Our target was a UspA domain-containing protein.

Target sequence: MNNIQNILVCVTQQKTCERLIKKGAELKRNNEKSELYVIHVAKEGDNFLNNPFQDDALEYLFDISKEYGASMIVLRSNLIAKTIAEFARTNNVSDIVLGSSPSDYRNNSIIIELKSLLPAIQFHIVNGE

Starting minibinder sequence: GEITLEEAKEILEKYGVELFLSDDYPFDLSAVLKNATKEGFRIFLEIDSRYANFLQEKREKGIDEISEEEAEKEVAKIVSEVLKER

A model of the two together, with the target as the first chain:
């Protein structure tokens, strides 16, 4: 039985994703056996990473994730917080990294919902801008 | 020939792409890309784009839902087509 505690980085925008992934990698360095995950969930109809050039944005995210040894997960779901919570539960996630911005109320709402769904998780909120 | 969804998933693992199709409506498509090559990543993007188009076409025709079998069949078909074109 392994006591592995994995790190999940939730990214929403290309311009902030490296800062979040770096924080996740920092947490992983304190536990060499843990896995680092980078997850992006877009709603149906939205461009990935809120970017009209979404293929390029996802390729950038892929390249950055590989640089930090992270597993990249990409999904479409209108149930963003529930999707993230299910991933965290099934993958032994103990720590979640997210960005917070006053102007991104949708992401802040997701943070509130995630904390309700995952009361045992340690959240690391990185303030952007 | 046609392939099954499981055969399509098995082929994609050679590119480091672990593809998932949910078993509940709306049958969301997702991928774990930990071991993906850049080619595998681009293959996934094309698959995702074509599947999104399939779902949009169904919606435009007023079809409220598709079956799990229809979703699986379409994803497998798309995977086969994308790989043949490369």
């Amino acid at each position: 039985m392994n006591n592995i505690q994995n790190i999940l980085v939730c990214v929403t925008q290309q311009k902030t994703c490296e800062r979040l992934i770096k924080k996740g990698a920092e947490l992983k360095r304190n536990n060499e056996k843990s896995e680092l995950y980078v997850i992006h969930v877009a709603k149906e109809g939205d461009n990935f990473l809120n970017n009209p050039f979404q293929d390029d944005a996802l390729e950038y995210l892929f390249d950055i994730s590989k640089e930090y040894g992270a597993s990249m997960i990409v999904l479409r779901s209108n149930l963003i917080a529930k999707t993230i919570a299910e991933f965290a539960r099934t993958n032994n996630v103990s720590d979640i990294v997210l960005g917070s911005s006053p102007s991104d109320y949708r992401n802040n709402s997701i943070i509130i919902e995630l904390k309700s769904l995952l009361p045992a998780i340690q959240f690391h909120i990185v303030n952007g801008e | 020939g046609e392939i099954t969804l499981e055969e399509a998933k098995e082929i994609l693992e050679k590119y480091g792409v672990e593809l998932f199709l949910s078993d509940d409506y709306p049958f969301d498509l997702s991928a774990v890309l930990k071991n993906a090559t850049k080619e595998g990543f681009r293959i996934f993007l094309e698959i995702d784009s074509r599947y999104a188009n399939f779902l949009q076409e169904k919606r435009e025709k007023g079809i409220d839902e598709i079956s799990e079998e229809e979703a699986e069949k379409e994803v497998a078909k798309i995977v086969s087509e994308v790989l043949k074109e490369r």

Every gain, loss and tie that follows, like every structure, was estimated by computation rather than measured.

## Variant 1: S30K

Under S30K, the predicted interface became stronger. On the binder's second strand, serine had touched only the target's Leu75. Lysine reached Ile73 too, probably because its long hydrocarbon stem could lie across both nonpolar side chains. This variant became the parent, the design on which further replacements were made.

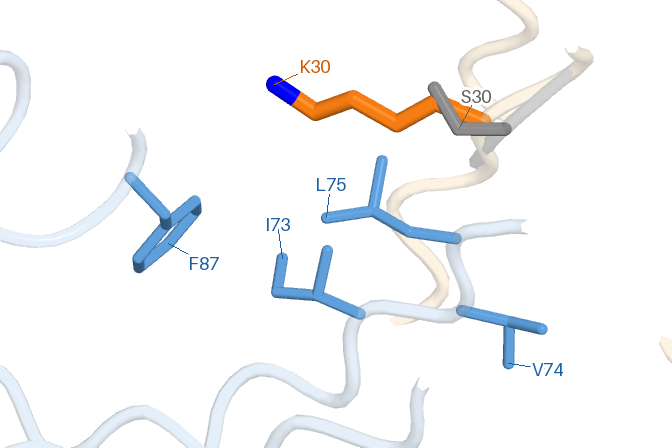
S30K, with the old side chain gray, the new one orange, and target residues Ile73, Val74 and Leu75 blue. The close-ups each come from a single predicted structure, whose polar contacts are dashed; some don't hold up in repeat predictions, and the text doesn't count them.

## Variant 2: A52I

Relative to the parent, A52I weakened the modelled association. Alanine, in the binder's second helix, had only grazed the target's Asp46 and Arg76. Isoleucine rested against Glu44 and Arg76, but binder Ser49 lost its hold on target Asn47 and Leu49, which may have outweighed the gain.

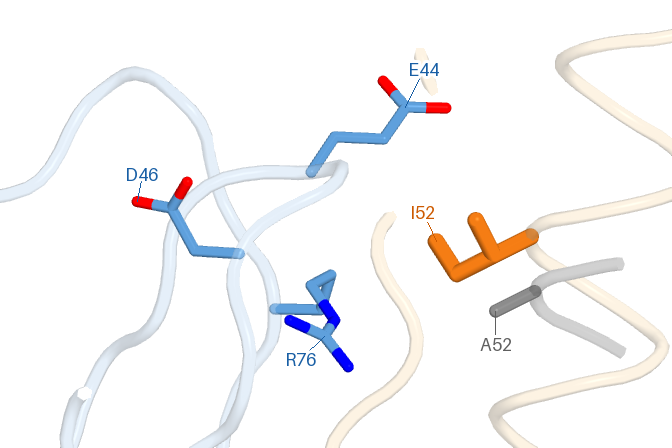
A52I beside target Glu44, Asp46 and Arg76.

## Variant 3: L33F

With L33F, the complex was expected to form about as readily as before. This strand position kept its contacts with target Phe62 and Met72 and added Val74. Binder Lys34 and Lys38 lost contacts, perhaps cancelling the benefit, and leucine stayed.

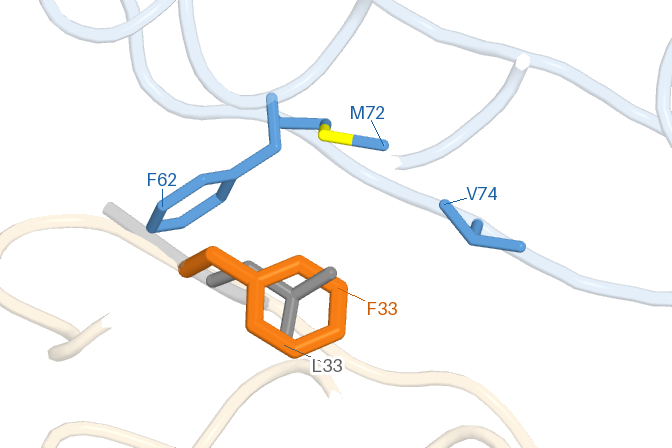
L33F with target Phe62, Met72 and Val74.

## Variant 4: A36Q

In the A36Q variant, predicted recognition of the target was poorer. Glutamine preserved this loop position's contacts with target Phe62 and Lys66 and added a hydrogen bond to the Ala70 backbone. Accommodating it apparently cost more: binder Lys30 lost target Ile73, and binder Lys34 lost its salt bridge to Glu35.

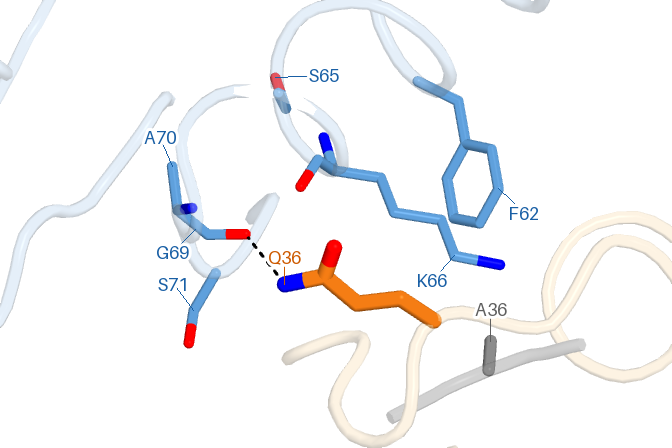
A36Q near target Phe62, Lys66 and Ala70.

## Variant 5: D48E

After D48E, the modelled complex stayed about as strong as before. Both acids, projecting from the binder's helix, touched target Phe48 and paired with Arg76, so the extra methylene seemed to offer little. The parent kept aspartate.

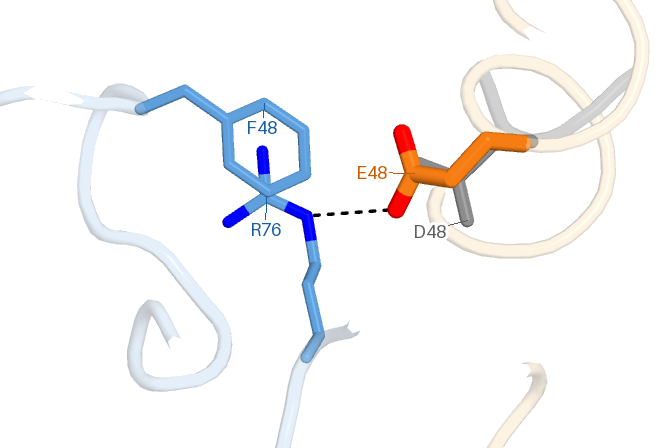
D48E with target Phe48 and Arg76.

## Variant 6: K34H

Under K34H, the computed interface became weaker. The loop lysine had made a salt bridge to target Glu35 and a backbone hydrogen bond to Lys66. Histidine, shorter and mostly uncharged, lost both, and its new hydrogen bond to target Ser71 apparently fell short of compensating.

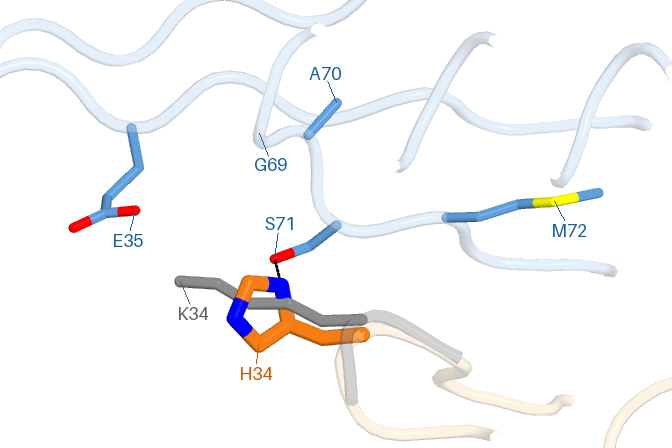
K34H near target Glu35 and Ser71.

## Variant 7: D28Y

Compared with the parent, D28Y strengthened the predicted association. The loop aspartate had touched target Arg76 but sat close to another negative charge, target Glu44. Tyrosine lay against both and hydrogen-bonded to Glu44, plausibly turning a repulsion into an attraction. This replacement was carried forward.

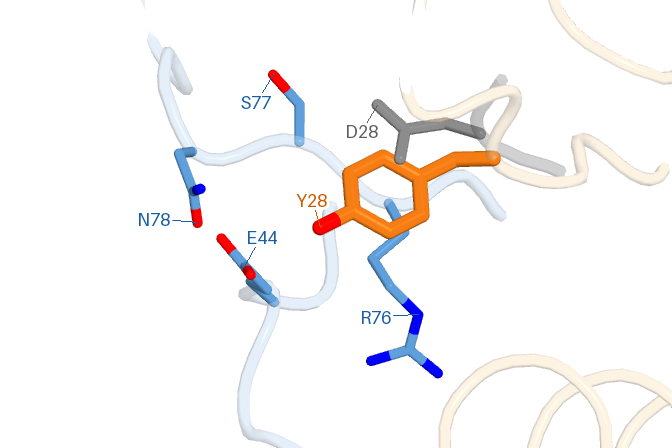
D28Y beside target Glu44, Arg76 and Ser77.

## Variant 8: K30R

With K30R, the complex was expected to form less readily. Arginine preserved the positive charge and the contact with target Leu75 but, like the original serine, missed Ile73. That suggested lysine's fit mattered more than charge alone.

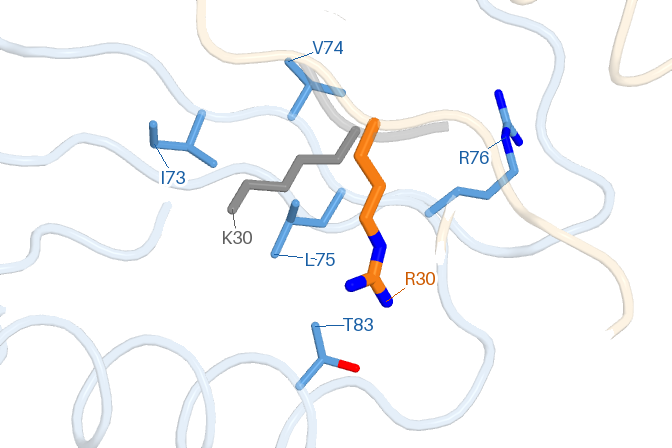
K30R alongside target Ile73 and Leu75.

## Variant 9: A52I

In the A52I variant of the current parent, predicted recognition was better, and the replacement was kept. Isoleucine settled against target Arg76, which alanine had only brushed, and this time no other contacts were lost. The sole difference from the earlier attempt was binder Tyr28, which also touched Arg76 and may have helped arrange that site.

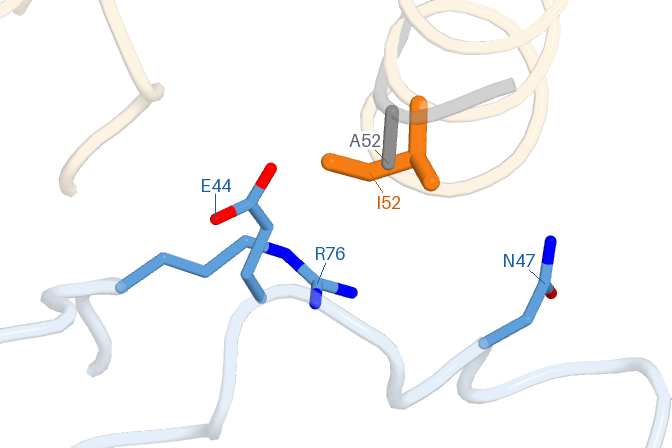
A52I with target Glu44, Asn47 and Arg76.

## Variant 10: L45F

Owing to L45F, the modelled complex weakened sharply. The helix leucine had touched target Phe48, and phenylalanine added Gln54, Asp55 and Leu58. But binder Phe41 came away from target Phe62, and binder Glu46 from target Leu49. The larger ring probably won its contacts by displacing its neighbors.

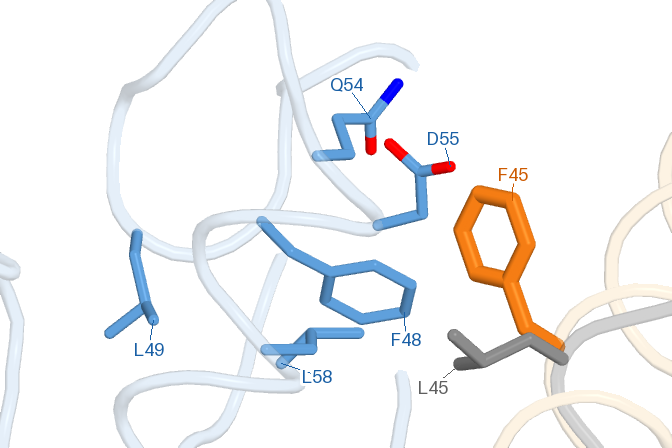
L45F among target Phe48, Gln54, Asp55 and Leu58.

## Variant 11: F41Y

Under F41Y, the predicted interface became much weaker. Phenylalanine had reached from the binder's helix to Leu58, Glu59 and Phe62 on the target's helix. Tyrosine hydrogen-bonded to the Glu59 backbone but lost Phe62. A hydroxyl needs room and is costly to bury, which may explain why one atom mattered so much.

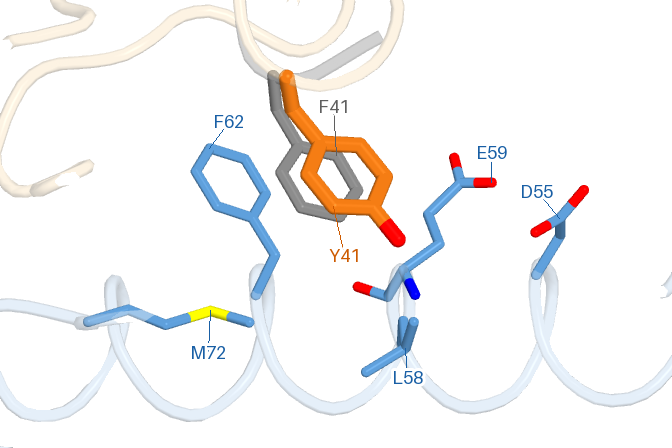
F41Y with target Leu58, Glu59 and Phe62.

## Variant 12: A31M

Relative to the parent, A31M weakened the computed association. This position joined the binder's strand to the target's through a backbone hydrogen bond with Val74. Methionine kept that bond and added side-chain contact, but binder Lys34 lost target Lys66 and Ser71, hinting that the bulk shifted the strand.

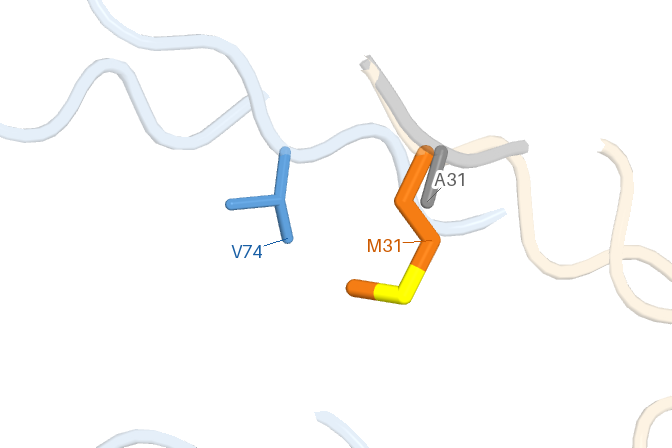
A31M beside target Val74.

## Variant 13: L33F

With L33F on the current parent, the complex was expected to form more readily, and this variant took over. Leucine had touched only target Met72; phenylalanine kept the backbone bond there and spanned Phe62, Met72 and Val74. Although binder Lys34 lost contacts, binder Phe41 now reached Met72 and Val74 too, suggesting a tighter hydrophobic cluster. Binder Tyr28 and Ile52 had both arrived since the earlier tie, so neither alone could be credited.

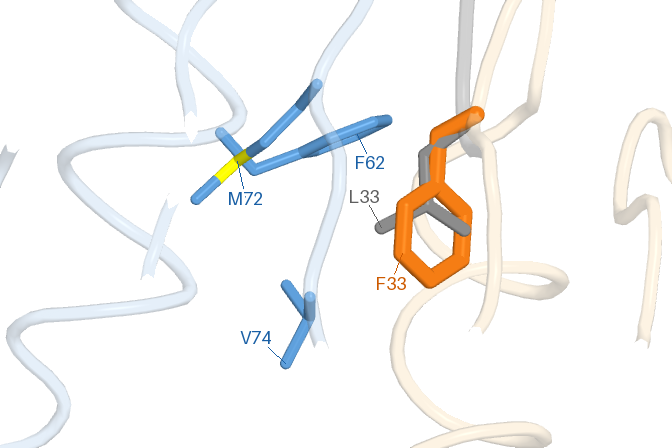
L33F among target Phe62, Met72 and Val74.

## Variant 14: I52K

In the I52K variant, predicted recognition was far poorer. Isoleucine had leaned on target Glu44 and Arg76. Lysine gave up both contacts and placed a positive charge near Arg76, probably adding repulsion to the lost packing.

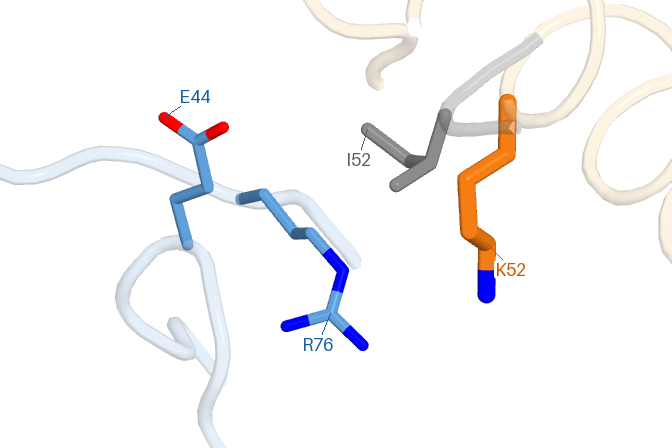
I52K near target Glu44 and Arg76.

## Variant 15: A31F

Owing to A31F, the modelled complex weakened. The backbone bond to target Val74 survived, but the ring added no packing of its own, and binder Phe41 lost contact with that valine. As with methionine, a large side chain seemed to fit poorly here.

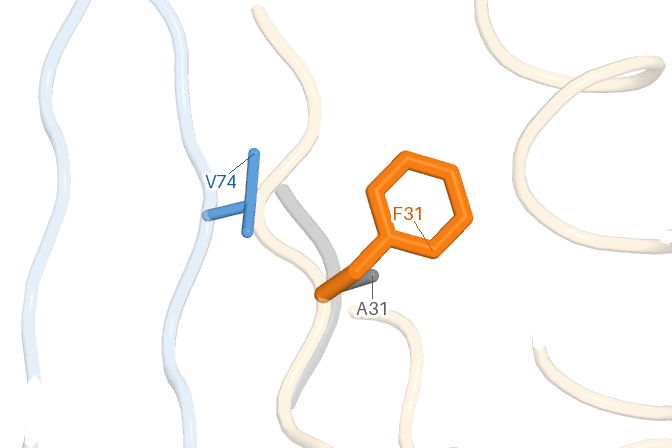
A31F next to target Val74.

## Variant 16: Y28E

Under Y28E, the computed interface became weaker. Glutamate gained a salt bridge to target Arg76 and a hydrogen bond to the Gly45 backbone, but surrendered tyrosine's contacts with Glu44 and Ser77. Even with a charge partner, an acid seemed less suited to a site containing the target's Glu44.

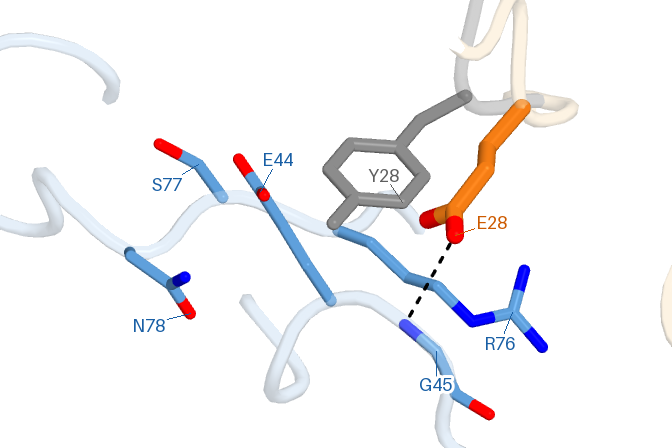
Y28E with target Glu44, Gly45, Arg76 and Ser77.

## Variant 17: K30S

Compared with the parent, K30S greatly weakened the predicted association. Restoring serine left target Leu75 in contact but abandoned Ile73, and binder Phe41, Arg42 and Asp48 each lost some packing. This reinforced the inference that lysine's reach along the target strand mattered.

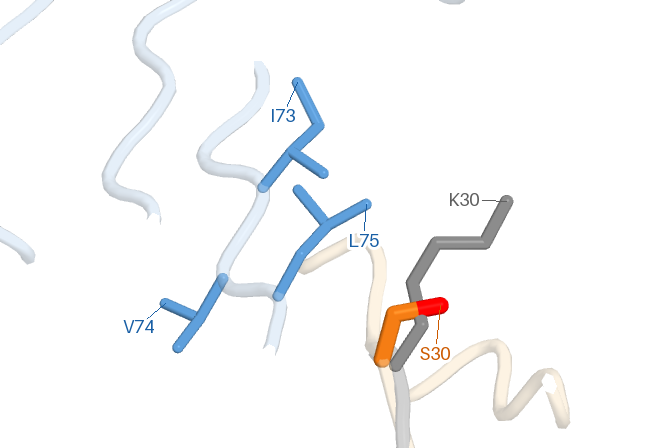
K30S alongside target Ile73, Val74 and Leu75.

## Variant 18: Y28Q

With Y28Q, the complex was expected to form less readily. Glutamine still touched target Glu44 and Arg76, but lacked tyrosine's hydrogen bond to Glu44 and its contact with Ser77. Tyrosine therefore seemed to contribute more than the mere absence of negative charge.

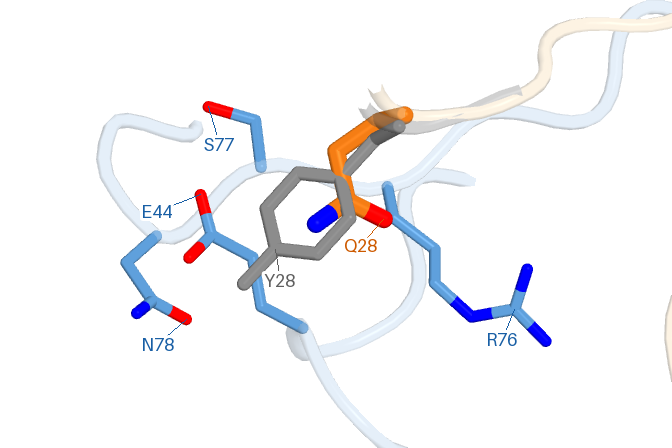
Y28Q near target Glu44, Arg76 and Ser77.

## Variant 19: F33I

In the F33I variant, predicted recognition was poorer. Isoleucine retained target Phe62 and the backbone bond to Met72, but its side chain no longer lay against Met72 or Val74. Being hydrophobic was apparently insufficient without the ring's breadth.

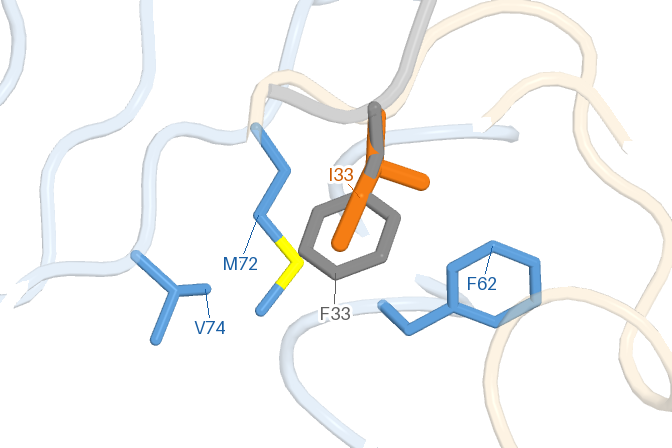
F33I with target Phe62, Met72 and Val74.

## What the predictions favored

The best design overall was variant 13, which carried S30K, D28Y, A52I and L33F and was predicted to bind far better than the starting minibinder.

Final sequence: GEITLEEAKEILEKYGVELFLSDDYPFYLKAVFKNATKEGFRIFLEIDSRYINFLQEKREKGIDEISEEEAEKEVAKIVSEVLKER

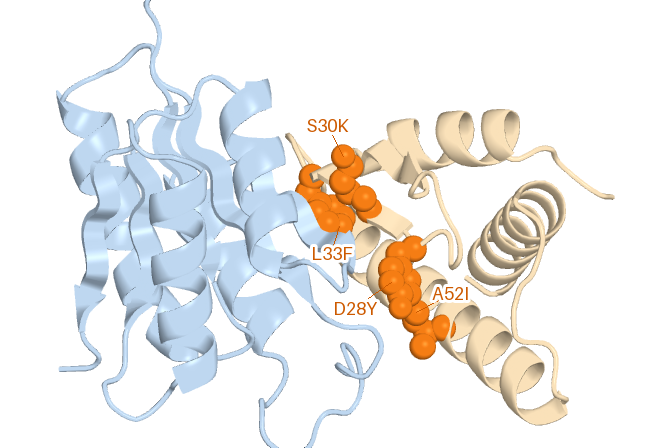
The whole final complex, with the target pale blue, the binder pale orange, and side chains that differ from the start as orange spheres.

So what did this target want? The predictions favored a binder strand paired with the target's, with backbone hydrogen bonds from positions 31 and 33 to Val74 and Met72. On that binder strand they preferred a small alanine at 31, lysine at 30 lying across target Ile73 and Leu75, and phenylalanine at 33 covering target Phe62, Met72 and Val74.

From the binder's helix, they favored Phe41 in that same hydrophobic cluster and Leu45 against target Phe48. Salt bridges flanked this core, joining binder Lys38, Arg42 and Arg59 to target Asp63, Glu59 and Glu44, although those positions were never varied. Around target Glu44 and Arg76, the preferred binder combination was tyrosine at 28, either acid at 48, and isoleucine at 52, which helped only once the tyrosine was present.

The predictions argued most strongly against serine at binder position 30, a hydroxyl on the ring at 41, phenylalanine at 45 and lysine at 52. They also disfavored bulk at 31, histidine at 34, glutamine at 36 and acids at 28. Extra contacts at one position often came with losses elsewhere, so each replacement had to be judged across the whole interface, in the parent that carried it.